# Nanobody replacements at the surface of hydroxymyristoyl-ACP dehydratase

The surface covered by this nanobody combines strands, helical segments and loops, with aliphatic and aromatic side chains lying beside several charged ones. It belongs to hydroxymyristoyl-ACP dehydratase from Streptomyces.

Target sequence: MTALDKILHLTPGKRAVAVRNVTGTLPVFDSHFPRFPVLPGVLILDDIVRTARLAAPDAPSGTVWALADVRRVRYRHFAEPGDQLEITVDVTEATETSVTARAAVSVAGRDITTVRQLRLEPAGGGREAS

Starting nanobody sequence: EVQLVESGGGLVQPGGSLTLSCAASGFTDDIILMAWYRQAPGKKRELVAGVTNDGGTRYMDSVKGRFTISRDNAKNSVYLQMNSLRAEDTAVYYCAAIRIDPRLQWYWGQGTLVTVSS

The predicted pose of the binder on its target:
């Protein structure tokens, strides 16, 4: 799937709010896994990380911010096709080598996923997917 | 070592009930999703039910109202109560888990057979 659908708010180094519309089933991953109709709640972490990269200050030259750690992830409800996810990331601490943030994802004003703390670190080589 | 061990399968008459259990071991971090899948001969593996780490549930349409998924986080165990069983519910049932870690990873059990037959 592609990037986030819309950016509602961006204050670099502090906060980002983004929108992701939940589409139908994604036949993701390799052929060894049966297609679970993608539980957007379990793929929400990817959207949270993308939003966190927007909220973070610029990564060190030649790197990208990559997820290093998450704490206290709560998946309260499954997202359903047709839902519009509103993803909020608040940076709580940023250094040249680390960004710490909290996140929430809501549908129609109701939190469906919360992350108490996530931490990003620079990843070398400039390539993210591997 | 991460392991998922299913139990509770067996032979049951149409209209009967079974409870499947799955115990997870070897996980050192949170399991964000536990689920039951099933695979009938000649068919693709399909989701039956899932439960999140905060109690959210989802069911395939054909089992809604008949099956109930539940989870005991202290024991890292998931259960599937199957009521009003039908011949089309005959399948090998697999427990699945996703752990939270920098990347989502799926783990699968070896399966338990449920046969619904007169």
């Amino acid at each position: 799937m592609t990037a986030l659908d819309k950016i509602l708010h961006l204050t670099p180094g502090k906060r980002a709010v983004a929108v992701r519309n939940v589409t139908g089933t994604l036949p993701v991953f390799d052929s060894h896994f049966p297609r679970f109709p993608v539980l957007p709640g379990v793929l929400i972490l990817d959207d949270i990380v993308r939003t966190a990269r927007l909220a973070a200050p610029d990564a060190p030259s030649g790197t990208v911010w990559a997820l290093a750690d998450v704490r206290r992830v709560r998946y309260r409800h499954f997202a359903e096709p047709g839902d519009q996810l509103e993803i909020t990331v608040d940076v709580t601490e940023a250094t040249e080598t680390s960004v710490t943030a909290r996140a929430a994802v809501s549908v129609a004003g109701r939190d469906i996923t919360t992350v108490r703390q996530l931490r990003l670190e620079p990843a070398g080589g400039g390539r993210e997917a591997s | 070592e991460v392991q998922l061990v299913e139990s509770g399968g067996g032979l049951v008459q149409p209209g009967g009930s079974l409870t499947l259990s799955c115990a997870a071991s070897g996980f050192t971090d949170d399991i964000i999703l536990m689920a039951w899948y099933r695979q009938a001969p000649g068919k693709k593996r399909e989701l039956v039910a899932g439960v999140t780490n905060d109690g959210g549930t989802r069911y395939m349409d054909s089992v809604k109202g008949r099956f109930t998924i539940s989870r005991d986080n202290a024991k890292n165990s998931v259960y599937l109560q199957m009521n009003s069983l039908r011949a089309e519910d005959t399948a090998v049932y697999y427990c699945a888990a996703i752990r939270i870690d920098p990347r989502l990873q799926w783990y699968w059990g070896q399966g338990t057979l449920v046969t619904v037959s007169s």

All structures and binding changes here are computed predictions, not observations. The designs form a ranked series, each compared with the template, meaning the best design so far. Numbering is sequential along each chain and follows no antibody scheme.

## 1. Leu33→Ile

Binder Leu33, in CDR1, rests against target Phe36, Leu39 and Phe78. Carrying Leu33→Ile, the nanobody is predicted to bind more strongly than the starting design.

Isoleucine keeps target Leu39 and Phe78 but gives up Phe36. The contacts do not explain the gain, though a β-branched side chain may suit the local backbone. This design becomes the template.

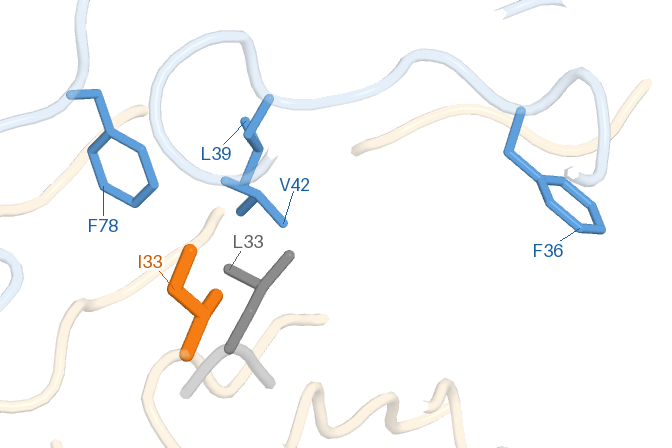
Leu33→Ile beside target Phe36, Leu39, Val42 and Phe78, with the old side chain gray, the new one orange and the target residues blue. These views use one predicted model apiece and draw its polar contacts as dashes; only those that persist from model to model count as bonds in the text.

## 2. Thr52→Ile

In CDR2, binder Thr52 hydrogen-bonds to the backbone of target Tyr75 and lies against Tyr75 and Phe78. Thr52→Ile makes predicted binding far weaker.

No reliable bound arrangement emerges. Isoleucine has extra bulk and no hydroxyl, so it probably crowds the site while leaving a backbone group unpaired. The template keeps Thr52.

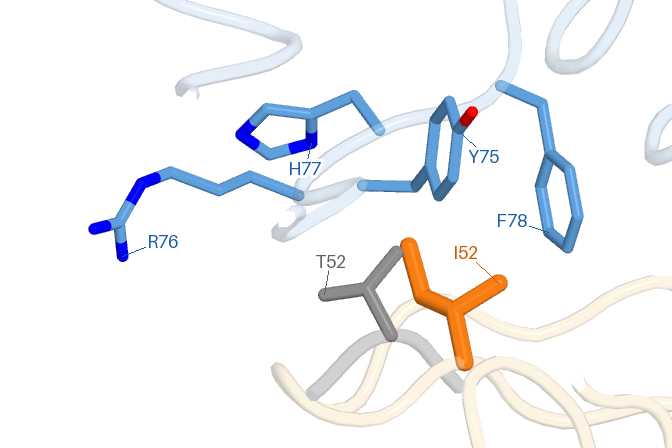
Thr52→Ile beside target Tyr75, Arg76, His77 and Phe78.

## 3. Asp54→Ile

Binder Asp54, also in CDR2, forms salt bridges with target Arg74 and Arg76. Once Asp54→Ile is introduced, the nanobody is expected to become a weaker binder.

Isoleucine touches target Arg74, Tyr75 and Arg76. Elsewhere, binder Leu104 reaches target Leu45, and binder Trp106 trades target Phe33 for Val42. This packing apparently cannot repay the lost charge pairing, and the replacement is dropped.

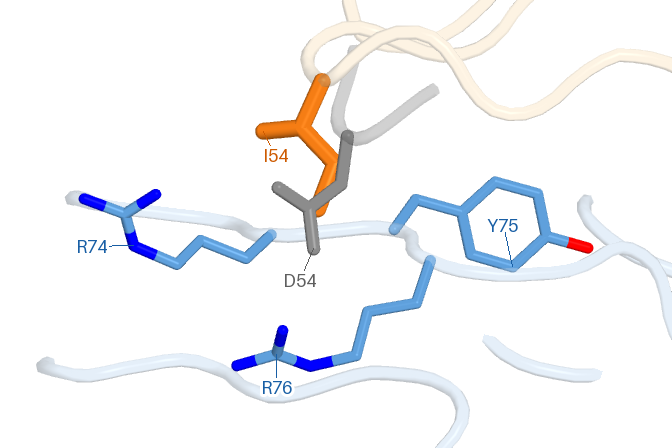
Asp54→Ile beside target Arg74, Tyr75 and Arg76.

## 4. Thr52→Asp

Thr52→Asp again replaces the binder threonine that meets the target's Tyr75 backbone and Phe78. Modelled binding after this replacement is greatly reduced.

The nanobody cannot be placed with confidence. Polarity alone seems insufficient: aspartate cannot donate a hydrogen bond as a hydroxyl does, and its charge is costly to bury beside aromatic rings. Thr52 stays.

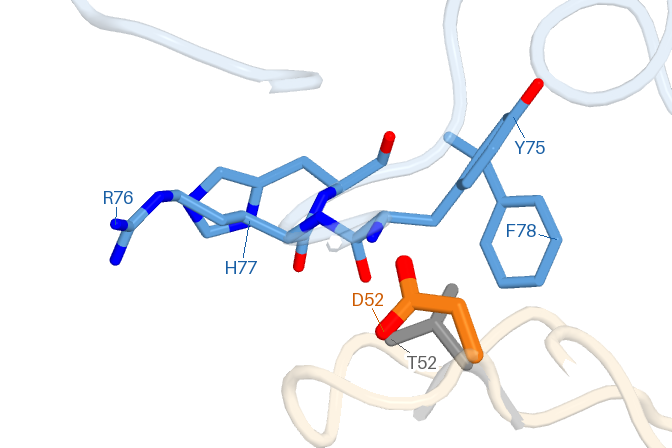
Thr52→Asp, laid onto the earlier design's pose, beside target Tyr75, Arg76, His77 and Phe78.

## 5. Asp54→Glu

Binder Asp54 pairs with target Arg74 and Arg76. Asp54→Glu, when placed in the template, shifts predicted binding favorably.

Glutamate keeps only the Arg74 salt bridge, but lies along target Arg74, Tyr75 and Arg76 and makes a backbone-to-backbone hydrogen bond with Tyr75. Binder Ile33 also reaches that tyrosine. The extra methylene probably lets charge pairing and backbone pairing coexist more easily. Glu54 is carried forward.

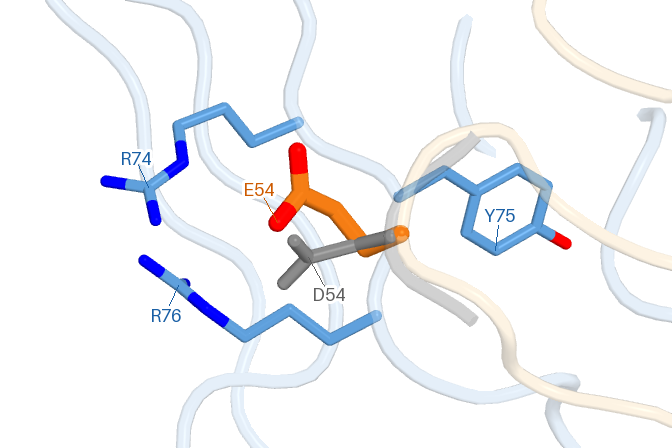
Asp54→Glu beside target Arg74, Tyr75 and Arg76.

## 6. Gly56→Ser

The backbone of binder Gly56, in CDR2, hydrogen-bonds to that of target Arg76. With Gly56→Ser, the nanobody is predicted to be a far weaker binder than the template.

Serine still bonds to the Arg76 backbone, but binder Glu54 loses its backbone bond to target Tyr75. Glycine may allow a loop shape that a side chain disturbs. The template is unchanged.

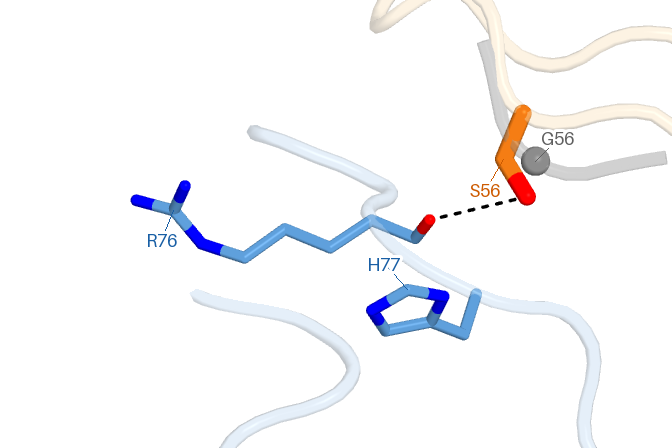
Gly56→Ser beside target Arg76 and His77.

## 7. Glu54→Asp + Ile100→Leu

Binder Glu54 lies along target Arg74 to Arg76, while Ile100, in CDR3, contacts target Leu45, Val70 and Val73. Glu54→Asp + Ile100→Leu makes computed binding weaker.

Aspartate bridges both arginines but loses the backbone bond to target Tyr75, and binder Ile33 leaves target Leu39. Leucine keeps the partners of Ile100. Design 5 suggests that the shorter acid contributes, but leucine's effect is not isolated. Neither replacement is kept.

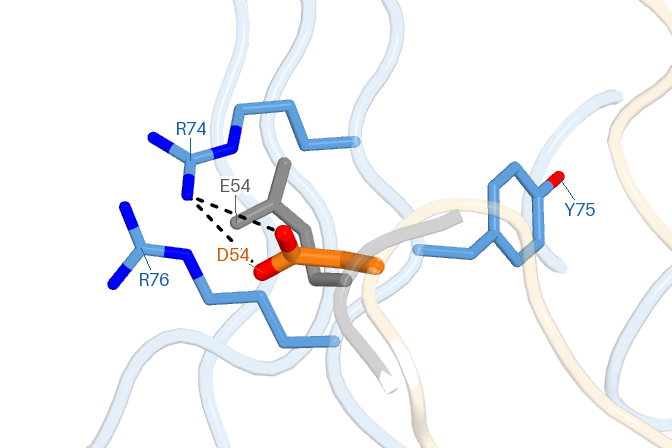
Glu54→Asp beside target Arg74, Tyr75 and Arg76.

## 8. Pro102→Lys

Binder Pro102, in CDR3, sits against target Leu67 and Ala68. Once Pro102→Lys is introduced, the modelled nanobody binds neither appreciably more tightly nor more weakly.

Lysine retains only Ala68, suggesting that the proline ring and the Leu67 contact matter little. The template keeps Pro102.

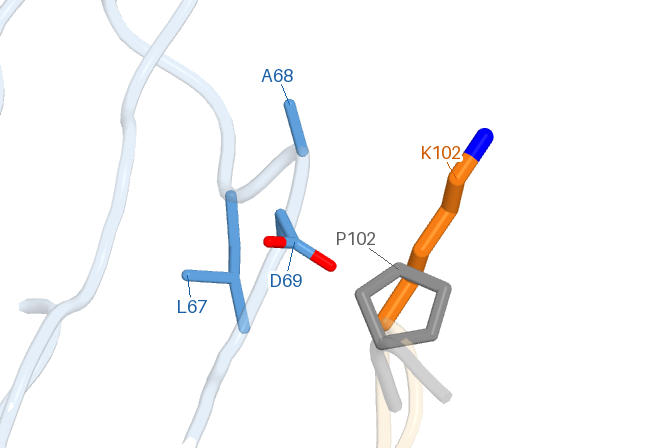
Pro102→Lys beside target Leu67, Ala68 and Asp69.

## 9. Ile32→Val

In CDR1, binder Ile32 contacts target Val73. Predicted binding after Ile32→Val is essentially unchanged.

Valine touches both Val73 and Tyr75 of the target, so a smaller branched hydrophobe seems adequate here. Ile32 remains in the template.

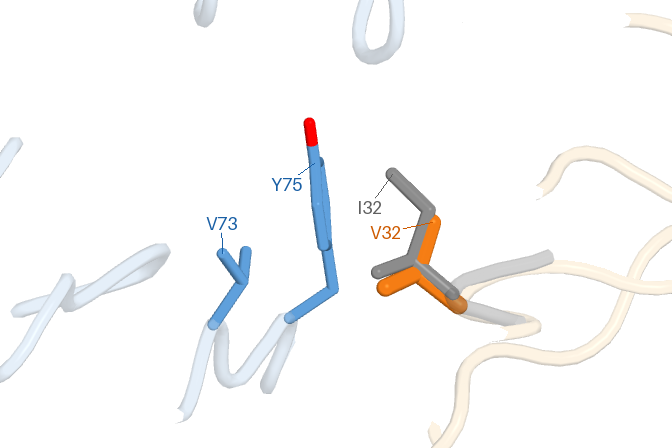
Ile32→Val beside target Val73 and Tyr75.

## 10. Ile33→Val + Asp101→Gly

Binder Ile33 touches target Leu39, Tyr75 and Phe78, while Asp101, in CDR3, sits near the like charge of target Asp69. Placed in the template, Ile33→Val + Asp101→Gly shifts computed binding favorably.

Valine keeps the two aromatic partners, glycine only grazes target Leu67 and Val70, and binder Pro102 loses its Leu67 contact. Relief of charge repulsion is a plausible reason, but neither replacement is tested alone. Both are carried forward.

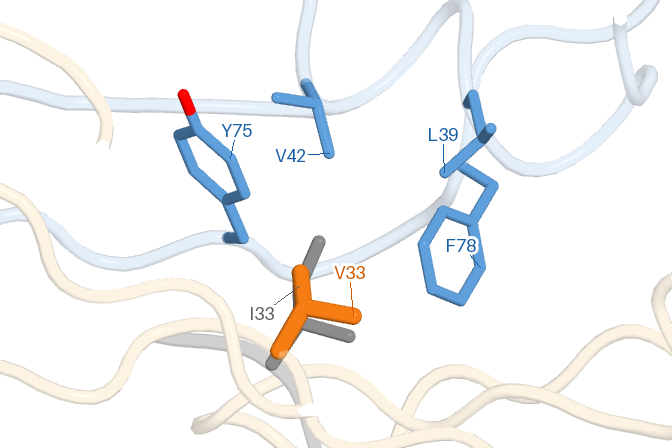
Ile33→Val beside target Leu39, Val42, Tyr75 and Phe78.

## 11. Gly101→Ile

Binder Gly101 makes only glancing contact with target Leu67 and Val70. Carrying Gly101→Ile, the nanobody is expected to bind far more weakly than the template.

Isoleucine reaches target Val70, but binder Ile32 and Ile100 both lose target Val73, and binder Pro102 loses target Ala68. Added bulk probably displaces the neighboring residues. Gly101 stays.

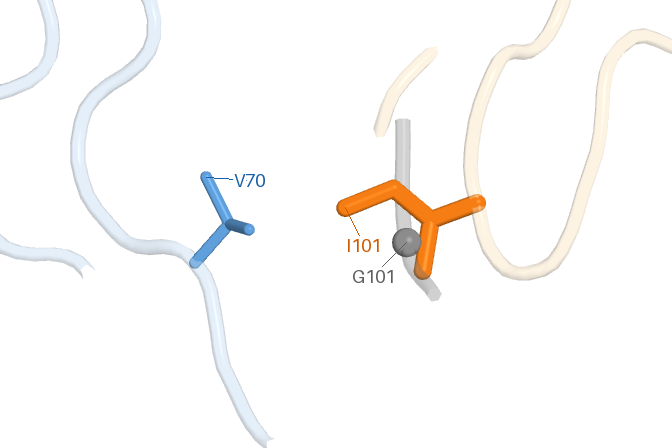
Gly101→Ile beside target Val70.

## 12. Ile100→Asn

Binder Ile100 covers the hydrophobic patch formed by target Leu45, Val70 and Val73. Ile100→Asn makes predicted binding much weaker.

Asparagine holds only Val70, and the nanobody shifts on the target. An amide probably pays to shed water here without finding hydrogen-bond partners in return. The replacement is dropped.

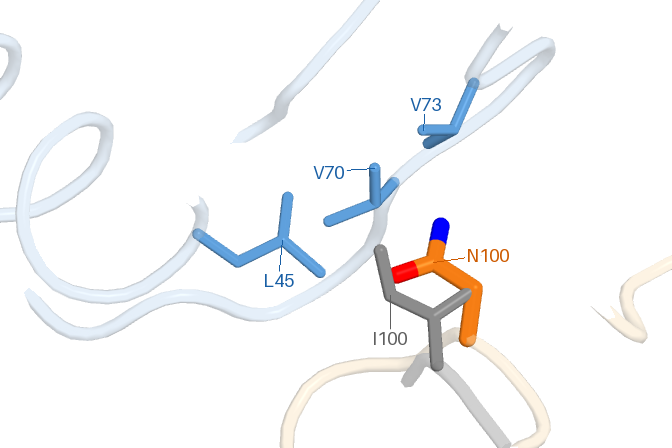
Ile100→Asn beside target Leu45, Val70 and Val73.

## 13. Ile32→Arg + Trp106→Met

Binder Ile32 now contacts target Val73 and Tyr75, and Trp106, in CDR3, contacts target Leu39. Once Ile32→Arg + Trp106→Met is introduced, the modelled nanobody becomes a far weaker binder.

Arginine merely brushes target Val73, as methionine does target Phe33 and Val38. The nanobody shifts, and although its Ile100 gains target Val42, its Asn53, Glu54 and Gly56 lose hydrogen bonds to the target backbone at Val73, Tyr75 and Arg76. This loosening of CDR2 may explain the loss, but this design alone cannot assign it to either replacement. Neither is kept.

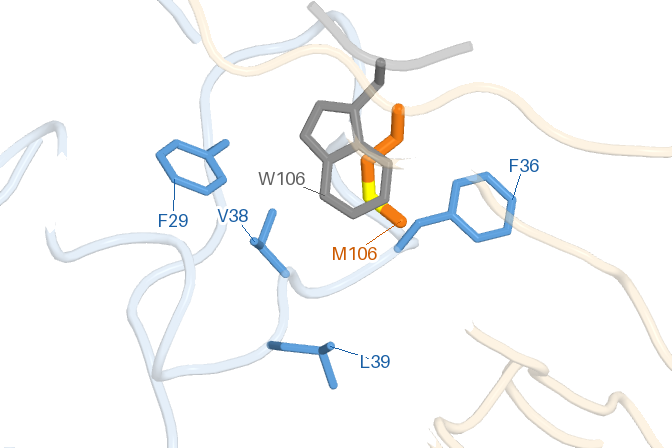
Trp106→Met beside target Phe29, Phe36, Val38 and Leu39.

## 14. Trp106→Met

Here only binder Trp106, the partner of target Leu39, is replaced. Computed binding after Trp106→Met is about the same.

Methionine finds no lasting target contact, so the tryptophan appears dispensable. The loss in design 13 therefore probably comes from arginine on a nonpolar surface, alone or in combination with methionine. The template keeps Trp106.

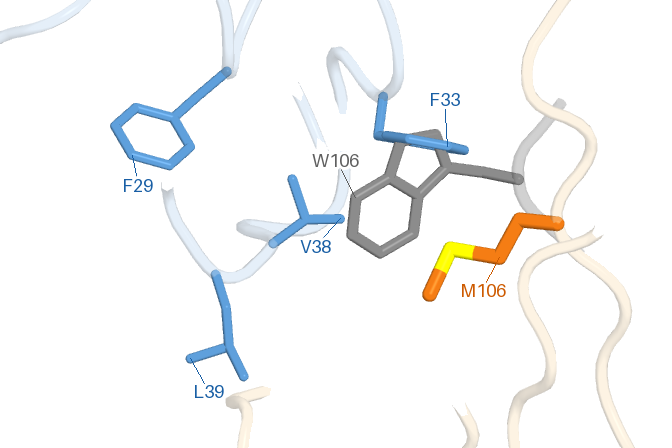
Trp106→Met beside target Phe29, Phe33, Val38 and Leu39.

## 15. Gly56→Ser

Binder Gly56 still pairs with the backbone of target Arg76. Gly56→Ser, placed in a template that now carries Val33 and Gly101, shifts predicted binding unfavorably.

Serine loses that bond and only skims target Arg76, His77 and Phe78. The penalty is smaller than in design 6, but both suggest that serine disturbs the backbone pairing of CDR2. Gly56 stays.

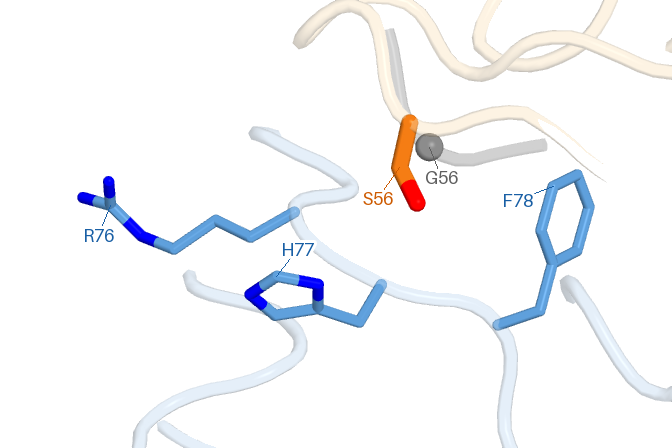
Gly56→Ser beside target Arg76, His77 and Phe78.

## 16. Pro102→Tyr

Binder Pro102 now rests on target Ala68 alone. Carrying Pro102→Tyr, the nanobody is predicted to bind about as well as the template.

Tyrosine keeps that contact and adds none. As with lysine, much of the side chain may point toward solvent. The template is unchanged.

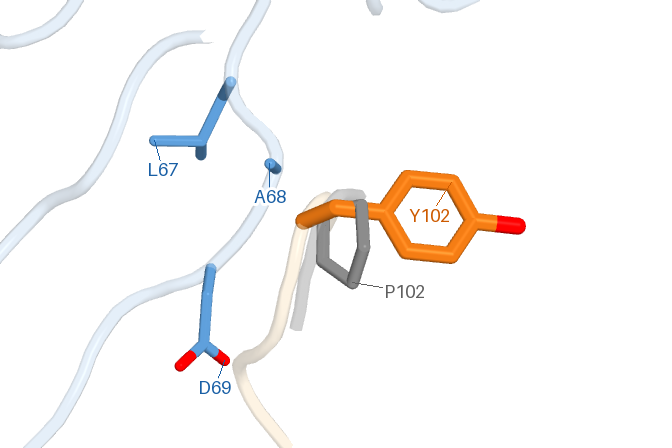
Pro102→Tyr beside target Leu67, Ala68 and Asp69.

## 17. Val51→Phe + Ile100→Thr

Binder Val51, in CDR2, scarcely reaches target Phe78, while binder Ile100 covers target Leu45, Val70 and Val73. Val51→Phe + Ile100→Thr makes modelled binding weaker.

Phenylalanine remains marginal to the interface, and threonine keeps only target Val73. In the binder framework, Leu47 gains target Leu39 and Trp108 gains target Phe36. Poorer coverage of the hydrophobic patch would agree with design 12, though the two effects are not separated. Neither replacement is kept.

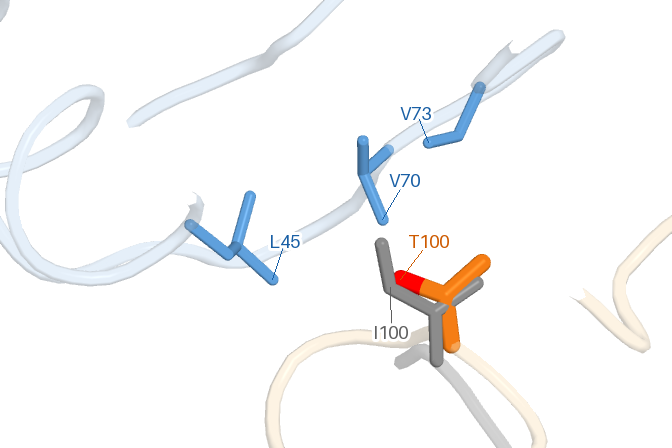
Ile100→Thr beside target Leu45, Val70 and Val73.

## What the target wants from a binder

The best of the series is design 10, which differs from the start by Leu33→Val + Asp54→Glu + Asp101→Gly. It is predicted to bind far better than the start, with a confidently modelled interface.

Final sequence: EVQLVESGGGLVQPGGSLTLSCAASGFTDDIIVMAWYRQAPGKKRELVAGVTNEGGTRYMDSVKGRFTISRDNAKNSVYLQMNSLRAEDTAVYYCAAIRIGPRLQWYWGQGTLVTVSS

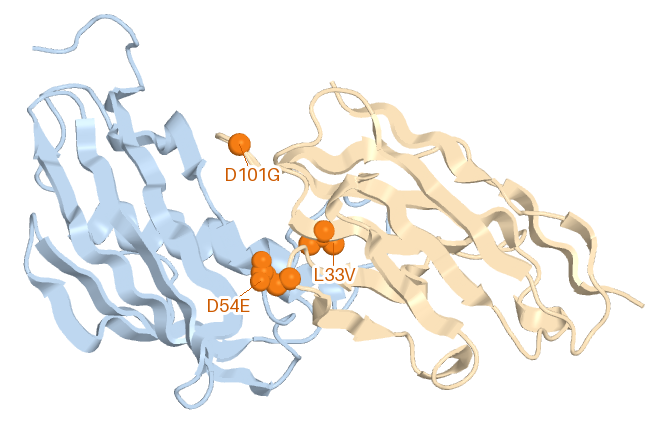
The final complex, with the target pale blue, the binder pale orange and the side chains that differ from the start as orange spheres.

The predictions favor a CDR2 that hydrogen-bonds to the target backbone from Val73 to Arg76, through binder Thr52, Asn53, Glu54 and Gly56. They prefer threonine's small, hydroxyl-bearing side chain at 52, an acid at 54 (glutamate over aspartate) and glycine at 56. Binder Arg58 adds a salt bridge to target Glu80, though it is never varied.

They also favor aliphatic side chains over the nonpolar surface: binder Ile100 on target Leu45, Val70 and Val73, and isoleucine or valine at binder positions 32 and 33. The best design has glycine at 101, near target Asp69. Binder positions 102 and 106 tolerate the single replacements tried.

In the binder, the predictions argue against isoleucine or aspartate at 52, a hydrophobe at 54, serine at 56, a polar side chain at 100, a bulky branched one at 101 and, probably, arginine at 32.